# Antibody variants against a PemK/MazF family toxin

The target was a PemK/MazF family toxin from a type II toxin-antitoxin system of Actinomycetota. Its binding site consisted mostly of strands and loops, mixing nonpolar side chains with polar and charged ones.

Target sequence: MVGDERTANSRLAERGGWRLVARGEIWWSDDEVLGRRPVLVLSRDAVLPALQRPLVAPLTTRIRDLPTEVVVDVDDGLPQPCVVSLDNVQPLSIALLVERITALSPERMAAVCRALGVATSC

Starting antibody Fv: VH: QVQLVQSGAEVKKPGSSVKVSCKASGYDSDVPWIHWVRQAPGQGLEWMGEIYISYGKADYNQRFKGRVTITADESTSTAYMELSSLRSEDTAVYYCARMYDGKVERSDIWGQGTLVTVSS VL: DIVMTQTPLSLSVTPGQPASISCRSSQSLVDMFGITHLHWYLQKPGQSPQLLIYEASNRASGVPDRFSGSGSGTDFTLKISRVEAEDVGVYYCMQDLSSSYTFGQGTKLEIK

Binder residues carry H: for the heavy chain or L: for the light chain, and target residues have no prefix. Numbering is sequential along each chain. Every structure and every verdict on binding came from computation, not measurement. Each trial was compared with the reference, meaning the best design up to that point.

## 1. H:Y52D and L:M32F

H:Y52, in CDR-H2, rested against L66 and hydrogen-bonded to D87, while L:M32, in CDR-L1, touched T61, L78, P79, Q80 and C82. Set against the starting design, the double variant showed inferior predicted binding and was dropped.

The aspartate only grazed L66 and lost the bond to D87, and the phenylalanine kept methionine's partners except L78. Lost packing or an acid near D87 could have been responsible, but neither replacement was tested alone.

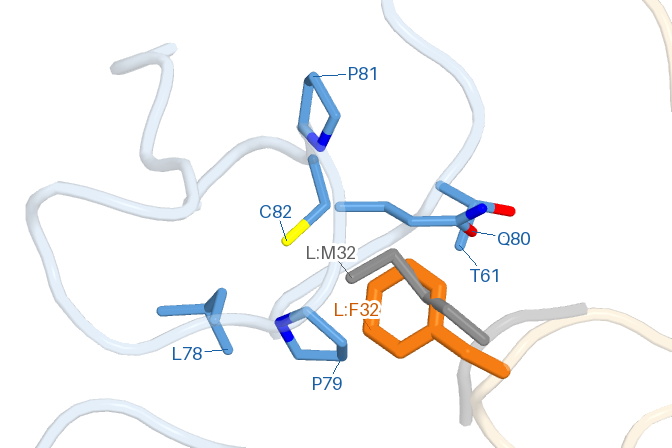
L:M32F with T61, L78, P79, Q80 and C82, showing the old side chain in gray, the new one in orange and target residues in blue. Only one of the repeated predictions is pictured each time, with dashes for its possible hydrogen bonds; the discussion ignores those that don't recur across predictions.

## 2. H:Y55F

H:Y55, in CDR-H2, lay against P67, T68 and the helix residue V118. Once the binder acquired phenylalanine there, the complex was predicted to be more stable, and this variant became the reference.

The ring kept the same partners, and elsewhere L:Y101 gained a hydrogen bond to R62. This largely nonpolar patch may have preferred a ring without a hydroxyl, a group that is costly to bury unpaired.

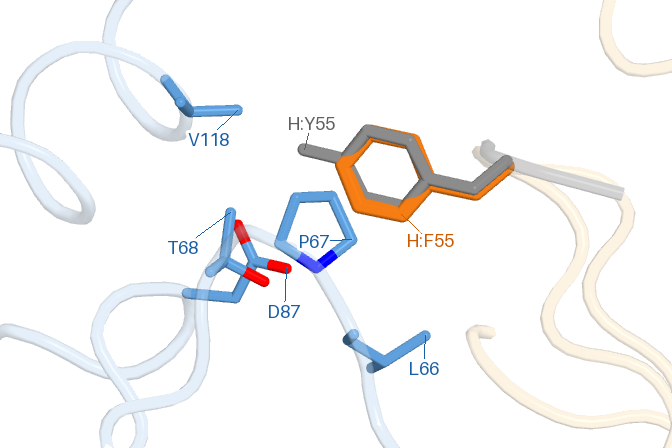
H:Y55F with L66, P67, T68, D87 and V118.

## 3. L:M32R and L:F33A

L:M32 touched T61, P79, Q80 and C82, and its neighbor L:F33 nestled among W28, P38, L59, T60, T61 and C82. When both replacements went in, predicted affinity fell sharply, so the reference stood.

The variant could not be placed reliably on the target, leaving its contacts unknown. Adding a charge and removing a ring would each plausibly suit this mostly nonpolar surface poorly.

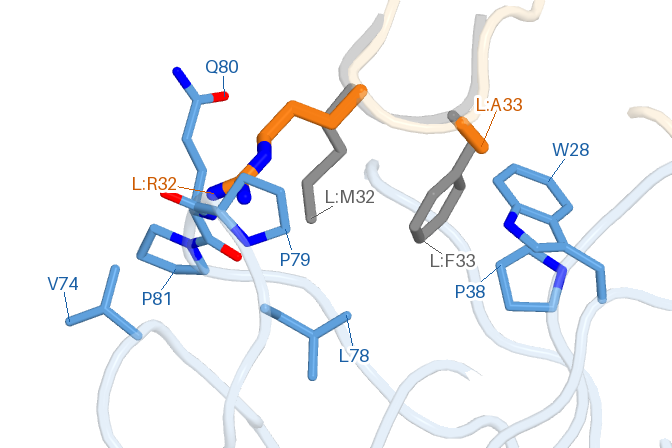
L:M32R and L:F33A, laid onto the reference pose, with W28, P38, L78, P79 and Q80.

## 4. L:L97F

L:L97, in CDR-L3, had no persistent contact with the target. The binder bearing phenylalanine was predicted to engage about as tightly as the reference, and leucine was kept.

The new ring found no steady partner either, probably explaining the tolerance. A backbone hydrogen bond appeared between H:V104 and V33 without evident benefit.

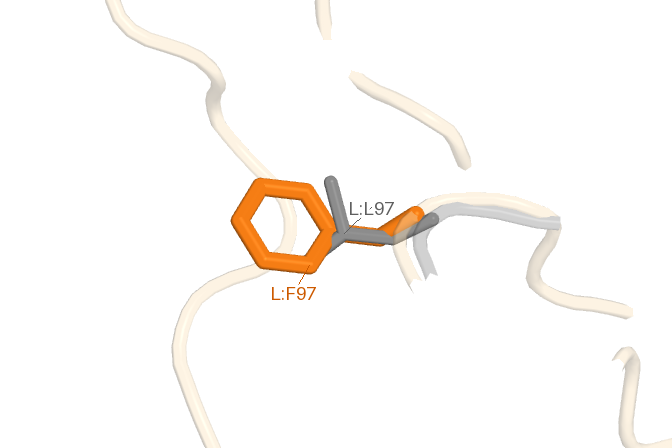
L:L97F, with no target residue near enough to draw.

## 5. L:F33I

The ring of L:F33 occupied the patch formed by W28, P38, L59, T60, T61 and C82. With isoleucine in its place, the binder greatly underperformed the reference in the prediction and was set aside.

No dependable bound arrangement emerged. Because isoleucine is also nonpolar, this single replacement suggested that hydrophobicity was not enough: the patch probably needed the reach and flat shape of the ring.

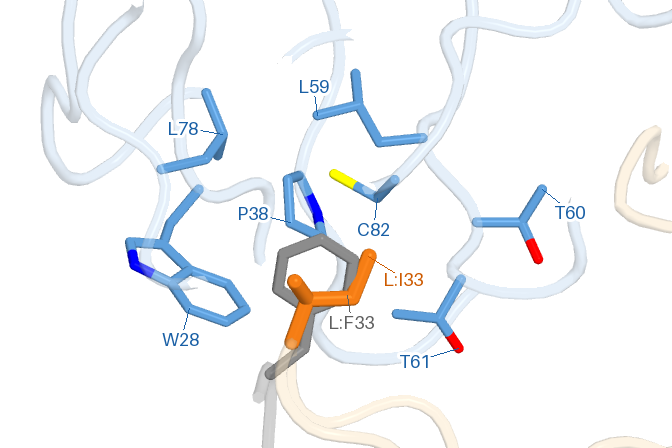
L:F33I with W28, P38, L59, T61 and C82.

## 6. H:G102D and L:Y101P

H:G102, in CDR-H3, only brushed V33, L34 and R37. L:Y101, in CDR-L3, leaned on R62 and hydrogen-bonded to both R62 and R64. Compared with the reference, the variant had superior predicted binding, and both replacements were carried forward.

The aspartate hydrogen-bonded to T60, whereas the proline hardly reached R62. H:K103 also settled against P58 and T60, despite coming near the like charge of R64. An acid may have suited this arginine-rich site, and the new CDR-H3 contacts may have outweighed the lost bonds, but neither replacement could be credited alone.

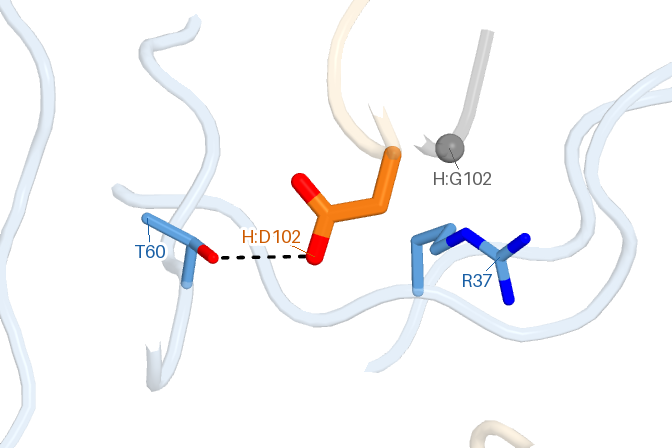
H:G102D with R37 and T60.

## 7. H:P32N

H:P32, in CDR-H1, made no lasting target contact. With asparagine there, the modelled complex was more stable, and the variant became the reference.

Asparagine made no lasting contact either, so the contacts did not explain the gain. Removing proline's backbone constraint might have helped the loop position neighboring H:W33.

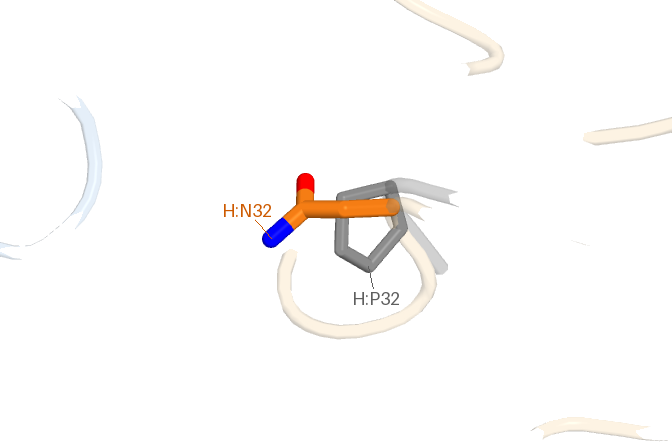
H:P32N, with no target residue within drawing range.

## 8. H:E50S

H:E50, in CDR-H2, formed a salt bridge with R64. When serine was put in, predicted affinity dropped steeply, and glutamate was retained.

Serine, short and neutral, had no steady hold on the target. H:R106 gained hydrogen bonds to the backbone of V33 and L34 and contact with L34, but these apparently could not make up for leaving R64 without its acidic partner.

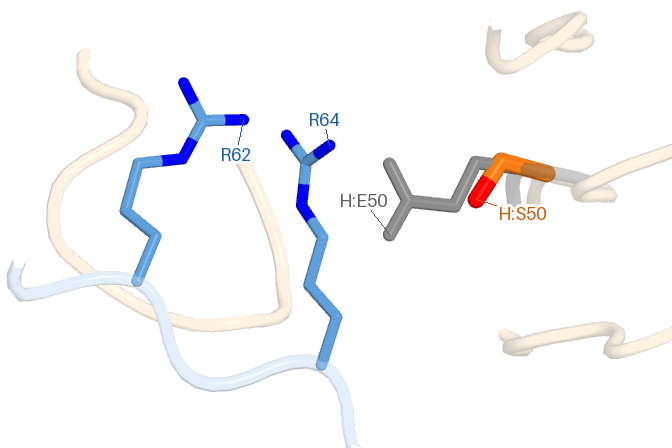
H:E50S with R62 and R64.

## 9. H:W33S

H:W33, in CDR-H1, pressed against R64 and L66. The binder bearing serine was predicted to engage less tightly than the reference and was not kept.

Both contacts disappeared. Tryptophan's broad face can cover a leucine and the flank of an arginine, and serine was probably too small to substitute. Meanwhile, H:R106 gained contact with L34 but came close to the positive charge of R37.

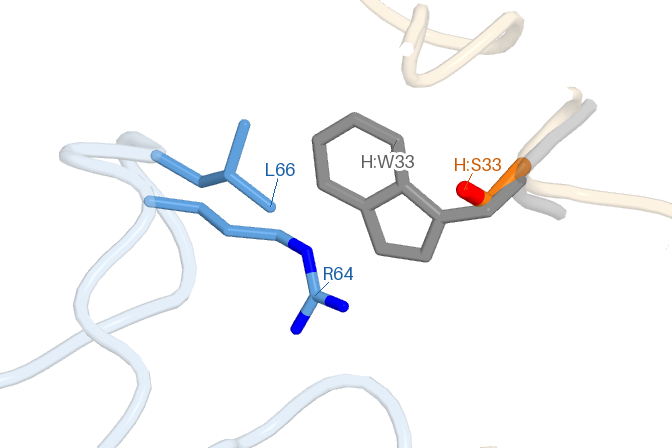
H:W33S with R64 and L66.

## 10. H:W33F and L:F33A

H:W33 covered R64 and L66, while L:F33 now met W28, P38, L59, T61, L78 and C82. Assessed by prediction, the double variant fell far short of the reference, which stayed in place.

Its position on the target was uncertain. Losing the light-chain ring was a likely cause, given trial 5, so the result said little about whether phenylalanine could stand in for H:W33.

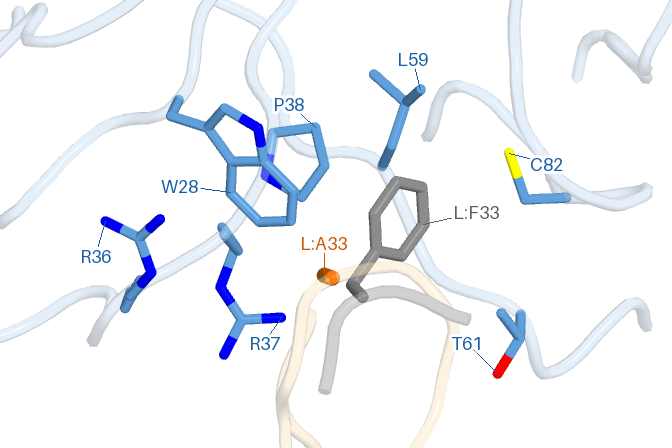
L:F33A with W28, P38, L59, T61 and C82.

## 11. H:Y52F

H:Y52 still touched L66 and hydrogen-bonded to D87. Set against the reference, the phenylalanine variant was essentially indistinguishable in predicted binding, and tyrosine stayed.

The ring remained on L66 while the bond to D87 vanished. That bond therefore seemed to add little, as can happen when polar groups exchange water for each other on binding.

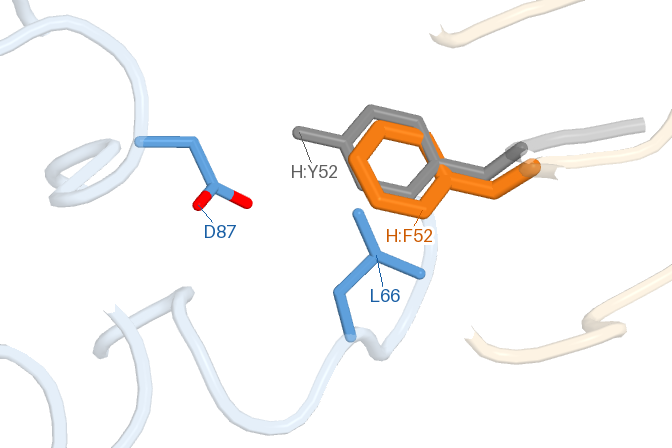
H:Y52F with L66 and D87.

## 12. L:D96Y

L:D96, in CDR-L3, made only glancing contact with R62. Once the binder acquired tyrosine there, the complex was computed to be less stable, and the replacement was rejected.

Yet the tyrosine lay against R62, bonded to it through the backbone and hydrogen-bonded to R64. R62 also gained a salt bridge with H:D102 and a hydrogen bond with L:H37, while L:F33 exchanged L78 for T60. These contacts did not account for the decline. Removing a negative charge near the arginines may have cost more than they returned.

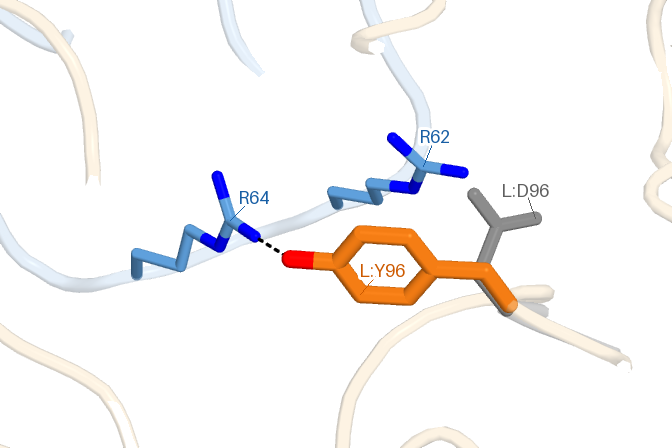
L:D96Y with R62 and R64.

## 13. H:D102E and L:H37R

H:D102 hydrogen-bonded to T60, and L:H37, in CDR-L1, just reached T61. When both replacements were introduced, predicted affinity fell a long way, and neither was kept.

Glutamate preserved the T60 bond and added contact with R37. The new arginine sat near R62, and L:D31 lost its hydrogen bond to T61. Repulsion between the arginines was a plausible cause, although the longer acid could also have contributed.

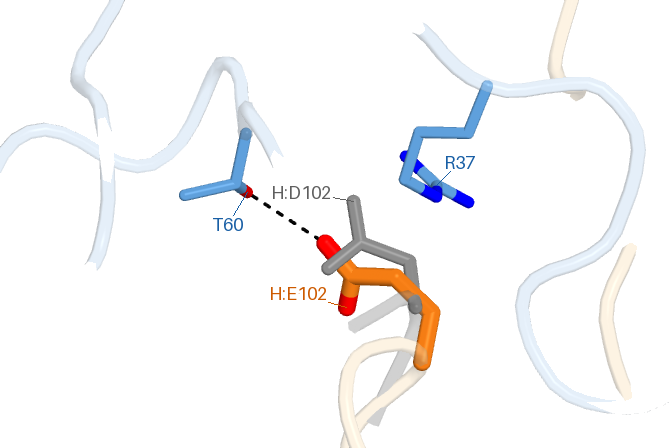
H:D102E with R37 and T60.

## 14. L:F33K and L:P101Y

L:F33 filled the patch around W28, P38 and L59, while L:P101 skimmed R62. The binder bearing lysine and the restored tyrosine was predicted to engage far less tightly than the reference and was discarded.

No trustworthy model of its contacts was obtained. Tyrosine had been accommodated in earlier references, so suspicion fell mainly on exchanging a nonpolar ring for charged lysine, though the trial did not isolate it.

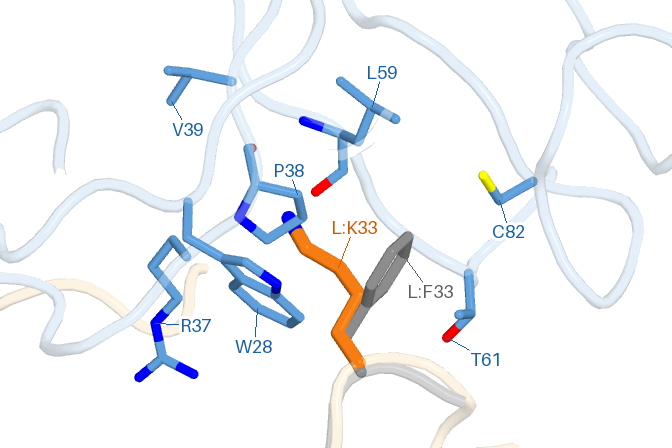
L:F33K, laid onto the reference pose, with W28, P38, L59, T61 and C82.

## 15. L:M32L and L:S98D

L:M32 lay along T61, P79, Q80 and C82, and L:S98, in CDR-L3, lightly touched R62. In predicted binding, this pair underperformed the reference by a wide margin and was dropped.

Leucine lost C82 but kept the other partners, and the aspartate remained at the fringe of R62 without forming a salt bridge. Such modest changes hardly explained so large a decline. A poorer fit for branched leucine, or an unpaired acid, might have contributed.

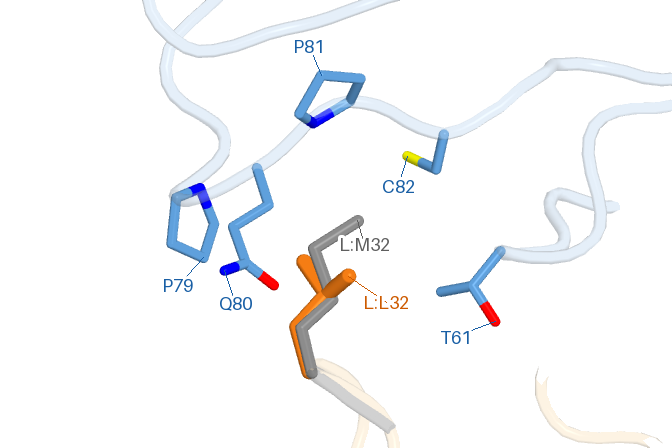
L:M32L with T61, P79, Q80, P81 and C82.

## 16. H:Y52I and H:D59Q

H:Y52 contacted L66 and D87, while H:D59, also in CDR-H2, scarcely met R64. Set against the reference, the variant showed far inferior predicted binding and was not adopted.

Isoleucine kept L66 but not D87, and glutamine stayed marginal to R64. H:F55 shifted from V118 to L66, and H:K57 lost its packing against L66, although H:Y100 and H:R106 gained hydrogen bonds. Since the D87 bond had seemed dispensable in trial 11, disturbed CDR-H2 packing or the missing charge near R64 were likelier causes.

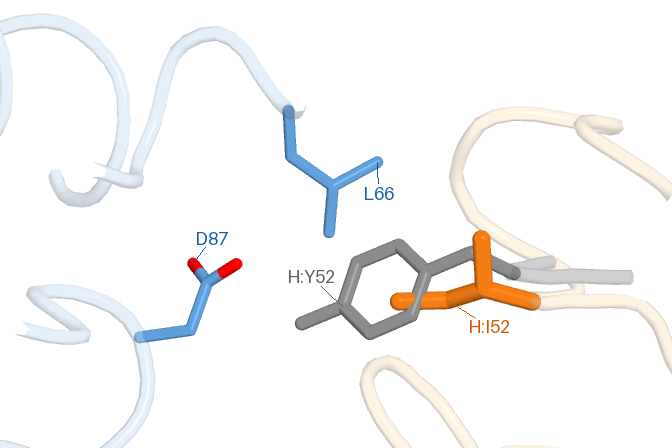
H:Y52I with L66 and D87.

## The overall best design

The design from trial 7 ranked highest. It carried H:P32N, H:Y55F, H:G102D and L:Y101P, and was predicted to bind far better than the start, with a confidently modelled interface.

Final sequence: VH: QVQLVQSGAEVKKPGSSVKVSCKASGYDSDVNWIHWVRQAPGQGLEWMGEIYISFGKADYNQRFKGRVTITADESTSTAYMELSSLRSEDTAVYYCARMYDDKVERSDIWGQGTLVTVSS VL: DIVMTQTPLSLSVTPGQPASISCRSSQSLVDMFGITHLHWYLQKPGQSPQLLIYEASNRASGVPDRFSGSGSGTDFTLKISRVEAEDVGVYYCMQDLSSSPTFGQGTKLEIK

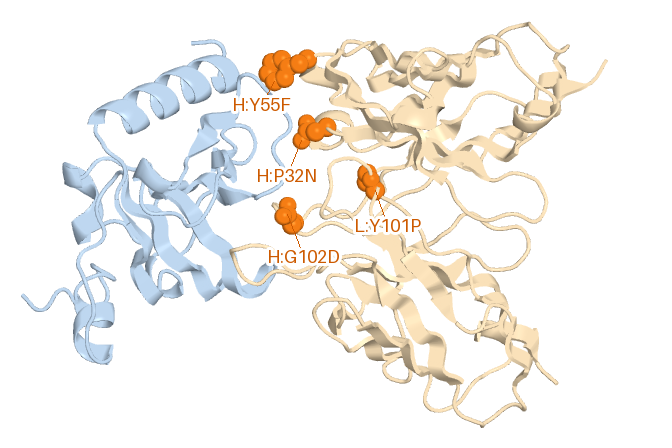
The whole final complex, with the target in pale blue, the binder in pale orange and side chains that differ from the start as orange spheres.

## What this target wanted from a binder

The predictions favored aromatic rings on the target's nonpolar patches: L:F33 against W28, P38 and L59, H:W33 across R64 and L66, and H:F55 against P67, T68 and V118. At H:52, tyrosine and phenylalanine served about equally. Methionine remained the choice at L:32, although its alternatives were tested only in pairs.

They also favored acids near the target's arginines, most clearly H:E50 opposite R64, and probably L:D96 near R62. H:D102, bonded to T60, was favored together with L:P101, and asparagine was preferred to proline at H:32 despite making no steady contact. The salt bridge from L:E55 to R37 was present in both the starting and final designs but went untested.

The predictions argued against removing the ring of L:F33, shrinking H:W33 to serine or giving up the acids near R62 and R64. More tentatively, they discouraged placing an arginine beside R62. Extra contacts alone were a poor guide, since several variants gained hydrogen bonds while losing predicted affinity.